User: The target is a Streptomyces primase C-terminal 1 domain-containing protein.

Target sequence: MIAPPPRTHRATTRPHHQGQGLIHFVLSAREGQRNTRLFWAACRAYENGLGDTLTEALASAAIRTGLPEHEARATIQSAARLTAG

Starting minibinder: SAIRRLFDLLRIVSADDVERVGEISVSIADLLPTPEQFREALDLLEEYIESEDGDREIAKSVFIAIHFAAQQKLGPNASPEVRRRLAELKRRLA

Structure prediction before any mutation:
């Protein structure tokens, strides 16, 4: 018996996969881009309501590519300030 | 210019392709070492926003990269004009 396709898919306006894309975007940074990519991704996370859940992962990704931890923290703070308007 | 060509790419990219939008946005920011290039980028962003092909979410994404480049490359020496235009664009795109 061939089973019909399941109805487990949720189609929503929420950008669940956008969070995974943002982390990958930060991990893909080349030298010279690490801060800019982290800032960009963090701003997108904050604007989409995901800042509290994503920014630690984004900072960790940037640190893994070689961004110093203190710069990652400052960059997250700058992103929070830009998007707090 | 290279900046103009990157804005041309933004007109055909899907706003849902977040990584590609991000890569193009960061590439634009990498090209902004001088105040003249910042003025060109701001002119092109305003043109993009007003164009039929302009997408508001893409425009916000490009603005974020230009804003950060201004902080990194101009800092407190950014001209009053560049700072004013950035503030105005932030309000427009909010």
């Amino acid at each position: 018996m061939i089973a019909p396709p399941p109805r487990t898919h949720r189609a929503t306006t929420r950008p669940h996969h956008q969070g995974q894309g943002l982390i990958h975007f930060v991990l893909s940074a080349r030298e010279g881009q690490r801060n800019t990519r982290l800032f960009w991704a963090a701003c997108r996370a904050y604007e989409n309501g995901l800042g509290d859940t994503l920014t630690e992962a984004l900072a960790s990704a940037a640190i893994r590519t070689g961004l110093p931890e203190h710069e990652a923290r400052a960059t997250i703070q700058s992103a929070a300030r830009l998007t707090a308007g | 210019s290279a900046i103009r060509r990157l804005f041309d790419l933004l007109r055909i990219v899907s706003a849902d392709d977040v990584e590609r939008v991000g890569e193009i946005s960061v590439s634009i920011a990498d090209l902004l070492p001088t105040p003249e290039q910042f003025r060109e980028a701001l002119d092109l962003l305003e043109e993009y926003i007003e164009s039929e092909d302009g997408d508001r979410e893409i425009a916000k994404s490009v603005f974020i990269a230009i804003h950060f480049a201004a902080q990194q490359k101009l800092g407190p020496n950014a001209s009053p004009e560049v700072r004013r235009r950035l503030a105005e664009l932030k309000r427009r795109l909010a």

Reply: All structures and binding outcomes here are computational estimates, and none has been measured.

User: How would the binder swaps H67Y and F68Y change the interaction?

Reply: They are predicted to strengthen it, and this variant becomes the running best. Y67 still rests against target F39 and L82, and Y68 against target N35, T36 and F39. The unchanged contacts don't explain the gain or single out either swap.

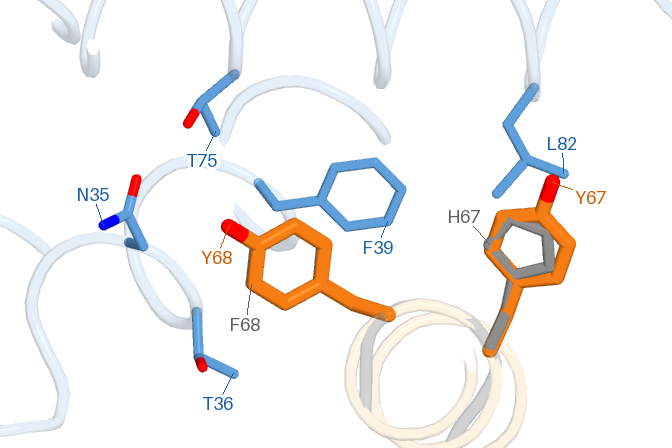
H67Y and F68Y (old side chains gray, new orange) with target N35, T36, F39 and L82 (blue). Only one of the repeated predictions is pictured each time, with dashes for its possible hydrogen bonds; the discussion ignores those that don't recur across predictions.

User: Quick check on I3V with E57Q: gain, loss, or wash?

Reply: A predicted gain, so both carry forward. Position 3 has no lasting target contact either way. Q57 now grazes target R44, and binder E23 gains a salt bridge to target R37. Removing negative charge near target E47 may help.

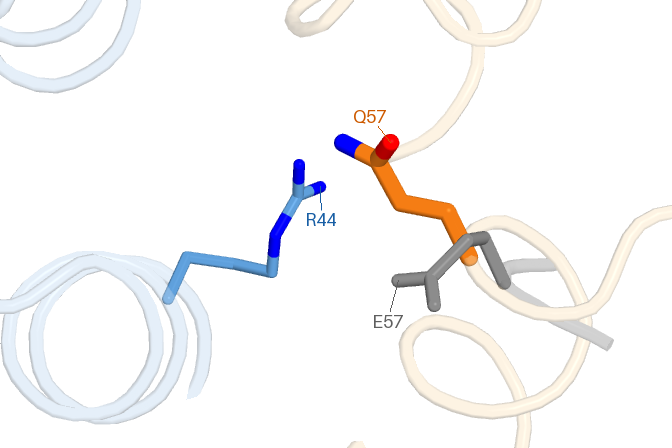
E57Q beside target R44.

User: Where does the E19I, I64M, Y67L variant land relative to the running best?

Reply: Far below it in predicted binding. I19 cannot make E19's hydrogen bond to target H24. M64 leaves target F39, W40 and C43 for L82, and L67 also loses F39. Uncovering that hydrophobic patch is a plausible cost.

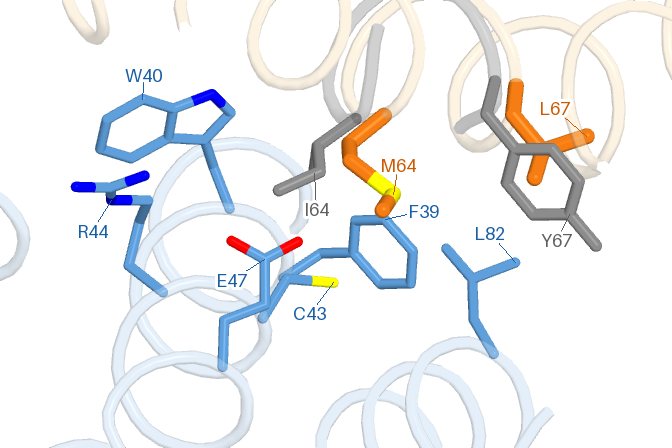
I64M and Y67L with target F39, W40, C43 and L82.

User: What do Q57E, Y67H and Y68F do to affinity?

Reply: They sharply reduce predicted affinity. The restored rings keep the same neighbors, but E57 sits near the like-charged target E47, and binder E23 loses its salt bridge. This is the starting design plus I3V, suggesting that swap cannot supply the earlier gains alone.

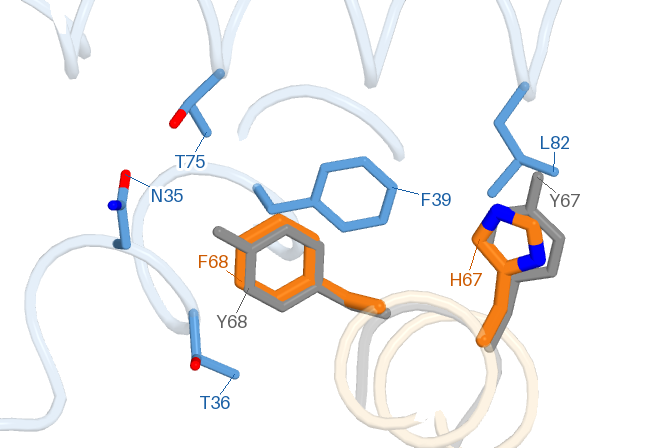
Y67H and Y68F with target N35, T36, F39 and L82.

User: Do E19G, A65D and Y68N leave binding unchanged?

Reply: No, predicted binding drops steeply. The binder cannot be placed reliably, so its new contacts are unknown. Possible causes are losing the hydrogen bond to target H24, putting charge beside target W40, and taking a ring off target F39.

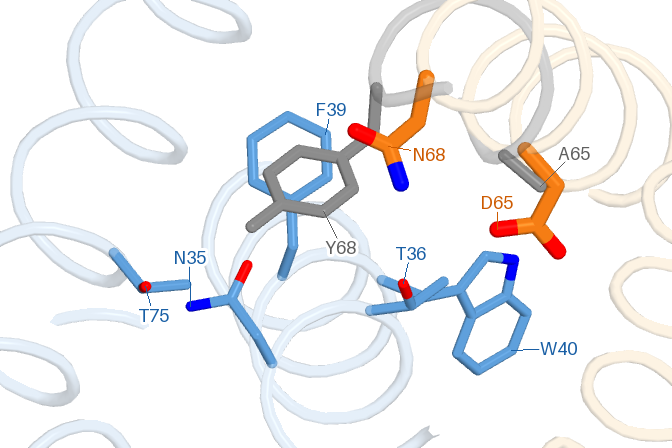
A65D and Y68N with target N35, T36, F39 and W40.

User: How would V26A and K90H change the interaction?

Reply: They are expected to weaken it greatly. V26 fits against target F25, Q33 and T36, whereas A26 only brushes Q33. H90 stays on target L82 and adds a hydrogen bond to its backbone, so lost packing at 26 seems the likelier cause.

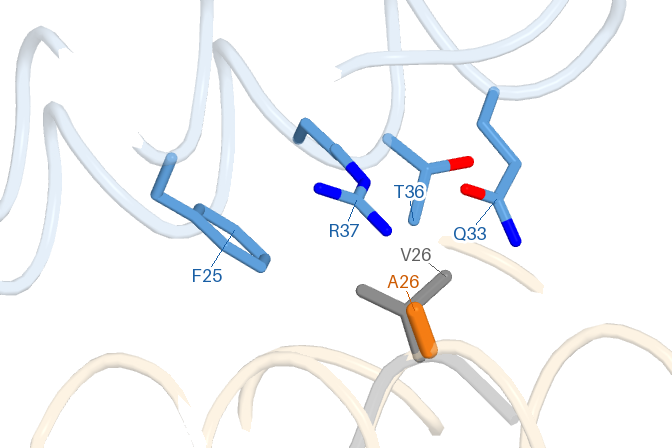
V26A with target F25, Q33, T36 and R37.

User: E19L with V21F: gain, loss, or wash?

Reply: A large predicted loss. L19 lies against target F25, giving up target G21 and the hydrogen bond to H24. F21 loses valine's light touch on target W40. Added hydrophobic bulk apparently cannot replace those contacts.

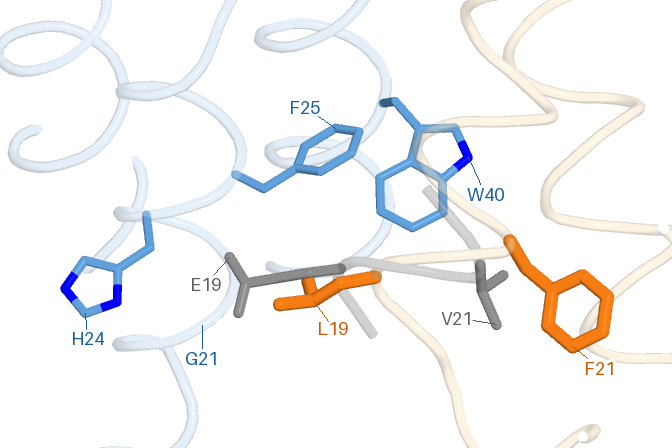
E19L and V21F with target G21, H24, F25 and W40.

User: Where does G22W with Y68W land against the running best?

Reply: Far below it, as modelled. W22 reaches target F25, R37 and W40, where glycine made little contact, and W68 adds a hydrogen bond to target T36. However, binder V18 loses target L22, and binder E19 loses target G21 and its bond to H24. The larger rings may displace that stretch of helix.

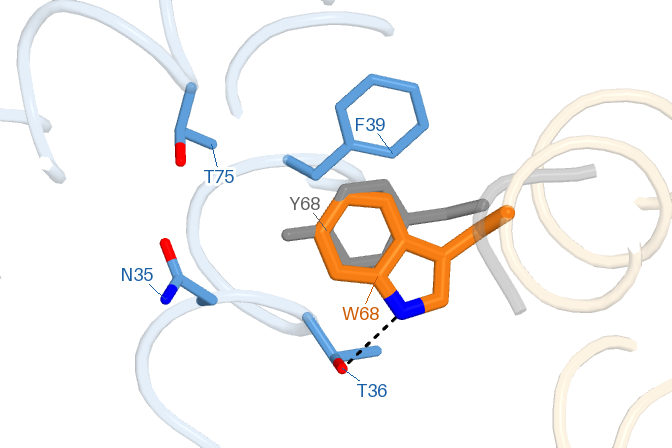
Y68W with target N35, T36 and F39.

User: What do S25W and Q57P do to affinity?

Reply: Computed affinity falls sharply, and no dependable bound arrangement emerges. The small S25 sits against target W40, where tryptophan may not fit, while proline may distort the binder's fourth helix.

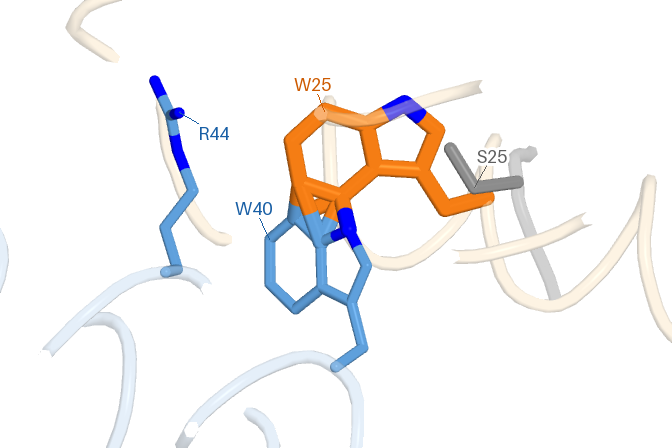
S25W with target W40 and R44.

User: Do A29S, I64Y and K90R leave binding unchanged?

Reply: No, predicted binding goes up, and all three join the running best. I64 contacted target F39, W40 and C43; Y64 spans target C43, R44, E47, L82 and T83, hydrogen bonding to E47. A ring with a polar tip plausibly suits this mixed surface. R90 adds hydrogen bonds to the backbone of target R81 and L82, and S29 skims target T36, so no single swap can take the credit.

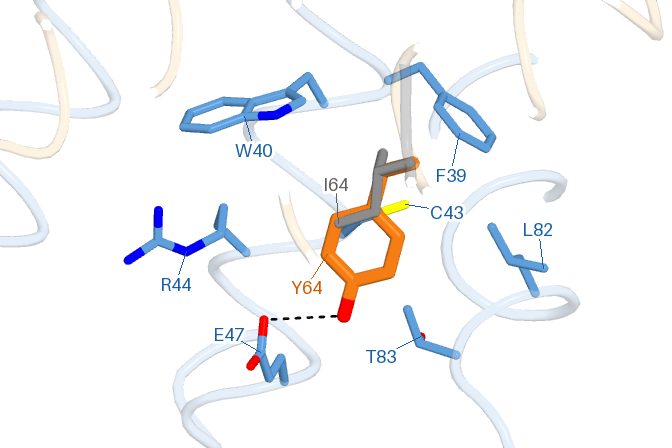
I64Y with target W40, C43, R44, E47, L82 and T83.

User: How would E19D, K60R and R90M change the interaction?

Reply: They would weaken it considerably, by prediction. R60 preserves the salt bridge to target E47, but the shorter D19 loses the hydrogen bond to target H24. M90 stays on target L82 without arginine's bonds to the backbone. Reach and hydrogen bonding both seem to matter.

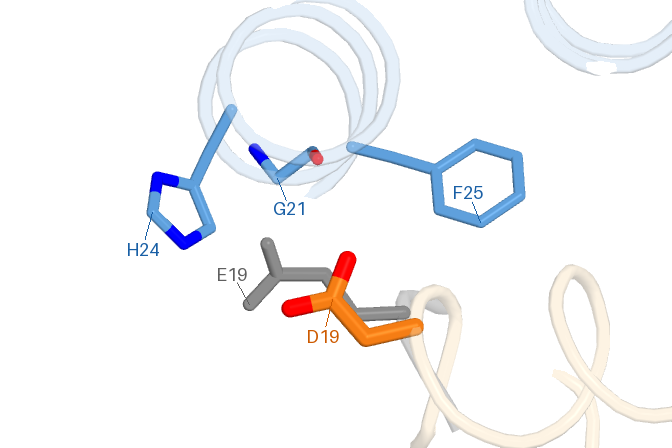
E19D with target G21, H24 and F25.

User: Quick check on S29N with Q57N: gain, loss, or wash?

Reply: A predicted loss. N29 sits more firmly on target T36, but N57 loses glutamine's contact with target R44 and hydrogen bond to target N48. Asparagine has the same amide but is probably too short.

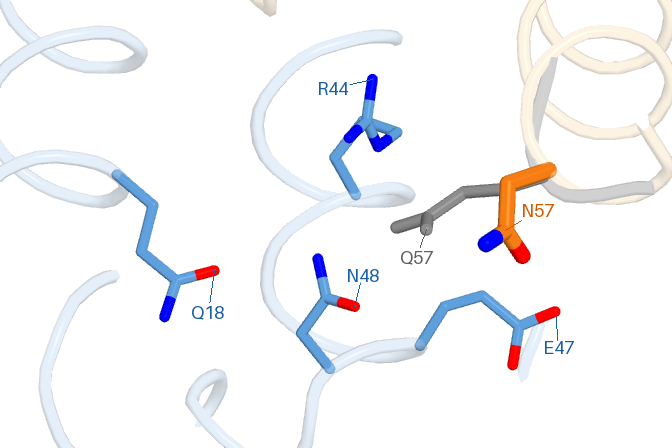
Q57N with target R44, E47 and N48.

User: Where does the Q57E, Y64I, Y68F variant land?

Reply: Far below the running best in the predictions. E57 lets go of target R44 and N48, and I64 returns to target F39, W40 and C43 without the bond to E47. F68 keeps its neighbors, while binder E23 loses its salt bridge. The missing polar contacts probably add up.

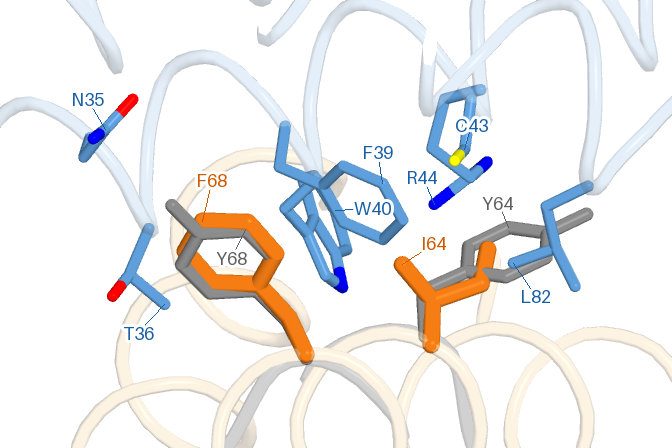
Y64I and Y68F with target T36, F39, W40 and C43.

User: What do S61V and Y64V do to affinity?

Reply: They greatly lower modelled affinity. V61 keeps the backbone hydrogen bond to target W40 but, lacking a hydroxyl, loses the one to target R44. V64 touches target F39, W40, C43 and L82 but no longer R44, E47 or T83. Hydrophobic contact alone appears insufficient here.

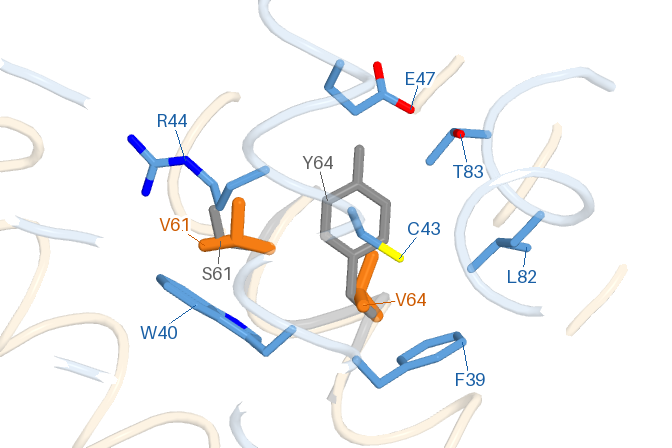
S61V and Y64V with target W40, C43, R44 and E47.

User: Do Q57E and Y67F leave binding unchanged?

Reply: No, predicted binding goes down. E57 only grazes target R44 and N48, losing the hydrogen bond, while F67 keeps target L82 but loses F39. Either swap could be responsible.

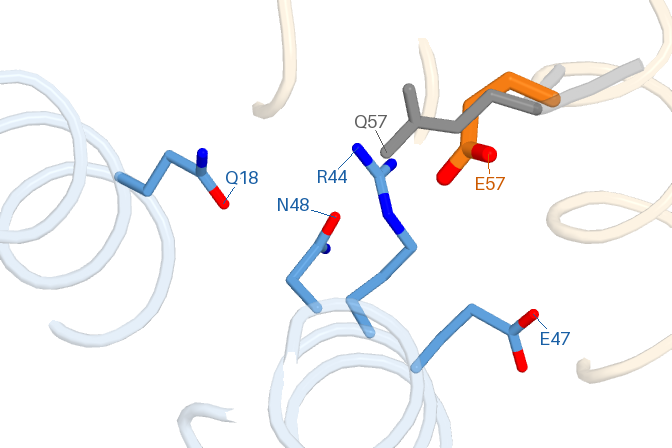
Q57E with target R44, E47 and N48.

User: How would D16N and Y68M change the interaction?

Reply: They are expected to weaken it. N16, in a binder loop, loses aspartate's hydrogen bond to target T13. M68 still meets target N35, T36 and F39, though a flexible chain may fit there less snugly than a ring.

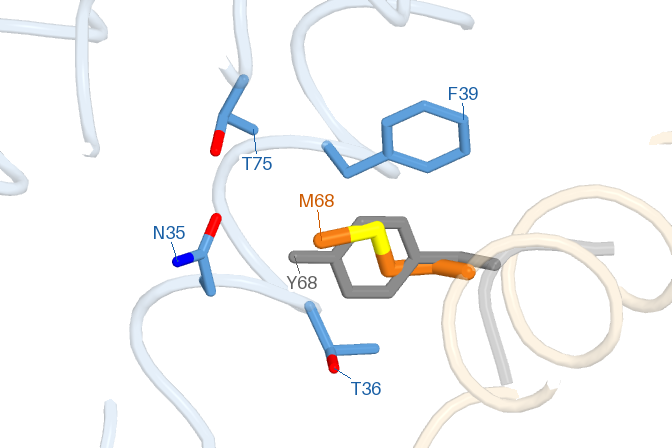
Y68M with target N35, T36 and F39.

User: V21I with E23D: gain, loss, or wash?

Reply: A predicted wash, so the running best stands. I21 keeps valine's contact with target W40, and D23 retains the salt bridge to target R37, although binder positions 23 and 26 lose target F25. Preserving charge and hydrophobic character may be enough.

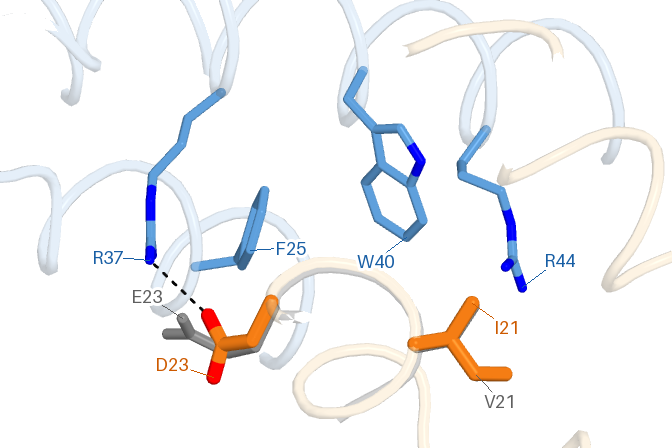
V21I and E23D with target F25, R37 and W40.

User: Which design comes out best overall?

Reply: The one carrying I3V, A29S, E57Q, I64Y, H67Y, F68Y and K90R, which is predicted to bind far better than the start.

Final sequence: SAVRRLFDLLRIVSADDVERVGEISVSISDLLPTPEQFREALDLLEEYIESEDGDRQIAKSVFYAIYYAAQQKLGPNASPEVRRRLAELRRRLA

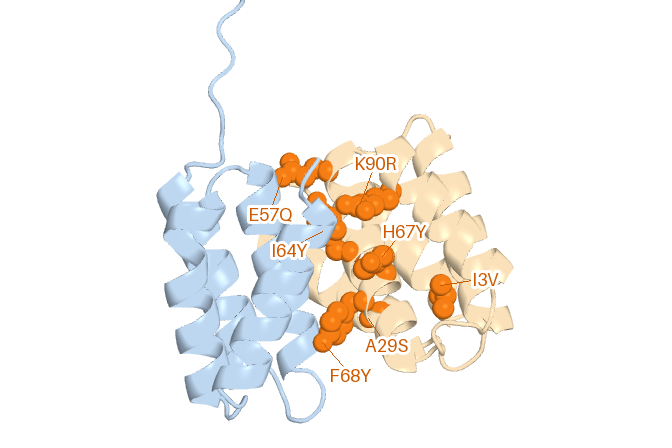
The final complex, with the target pale blue, the binder pale orange and changed side chains as orange spheres.

User: What does this target want from a binder?

Reply: The predictions favor covering target F39, W40 and L82 and surrounding them with polar contacts, mainly from the binder's second and fourth helices. Because swaps came in groups, individual preferences are inferences.

On the fourth helix, they favor tyrosines at 64, 67 and 68, with Y64 bonding to target E47. Nearby, they favor a small hydroxyl at 61 for target R44, a long neutral amide at 57 for target N48, and positive charge at 60 for target E47.

On the second helix, they favor glutamate at 19 to reach target H24, either acid at 23 for target R37, and aliphatic side chains at 18, 21 and 26. Elsewhere, binder D16 bonds to target T13, and binder R90 to the backbone of target R81 and L82.

They argue against bulk at binder 22 or 25, acid or proline at 57, shrinking 26 or 64, and shortening or removing the side chains that make those hydrogen bonds.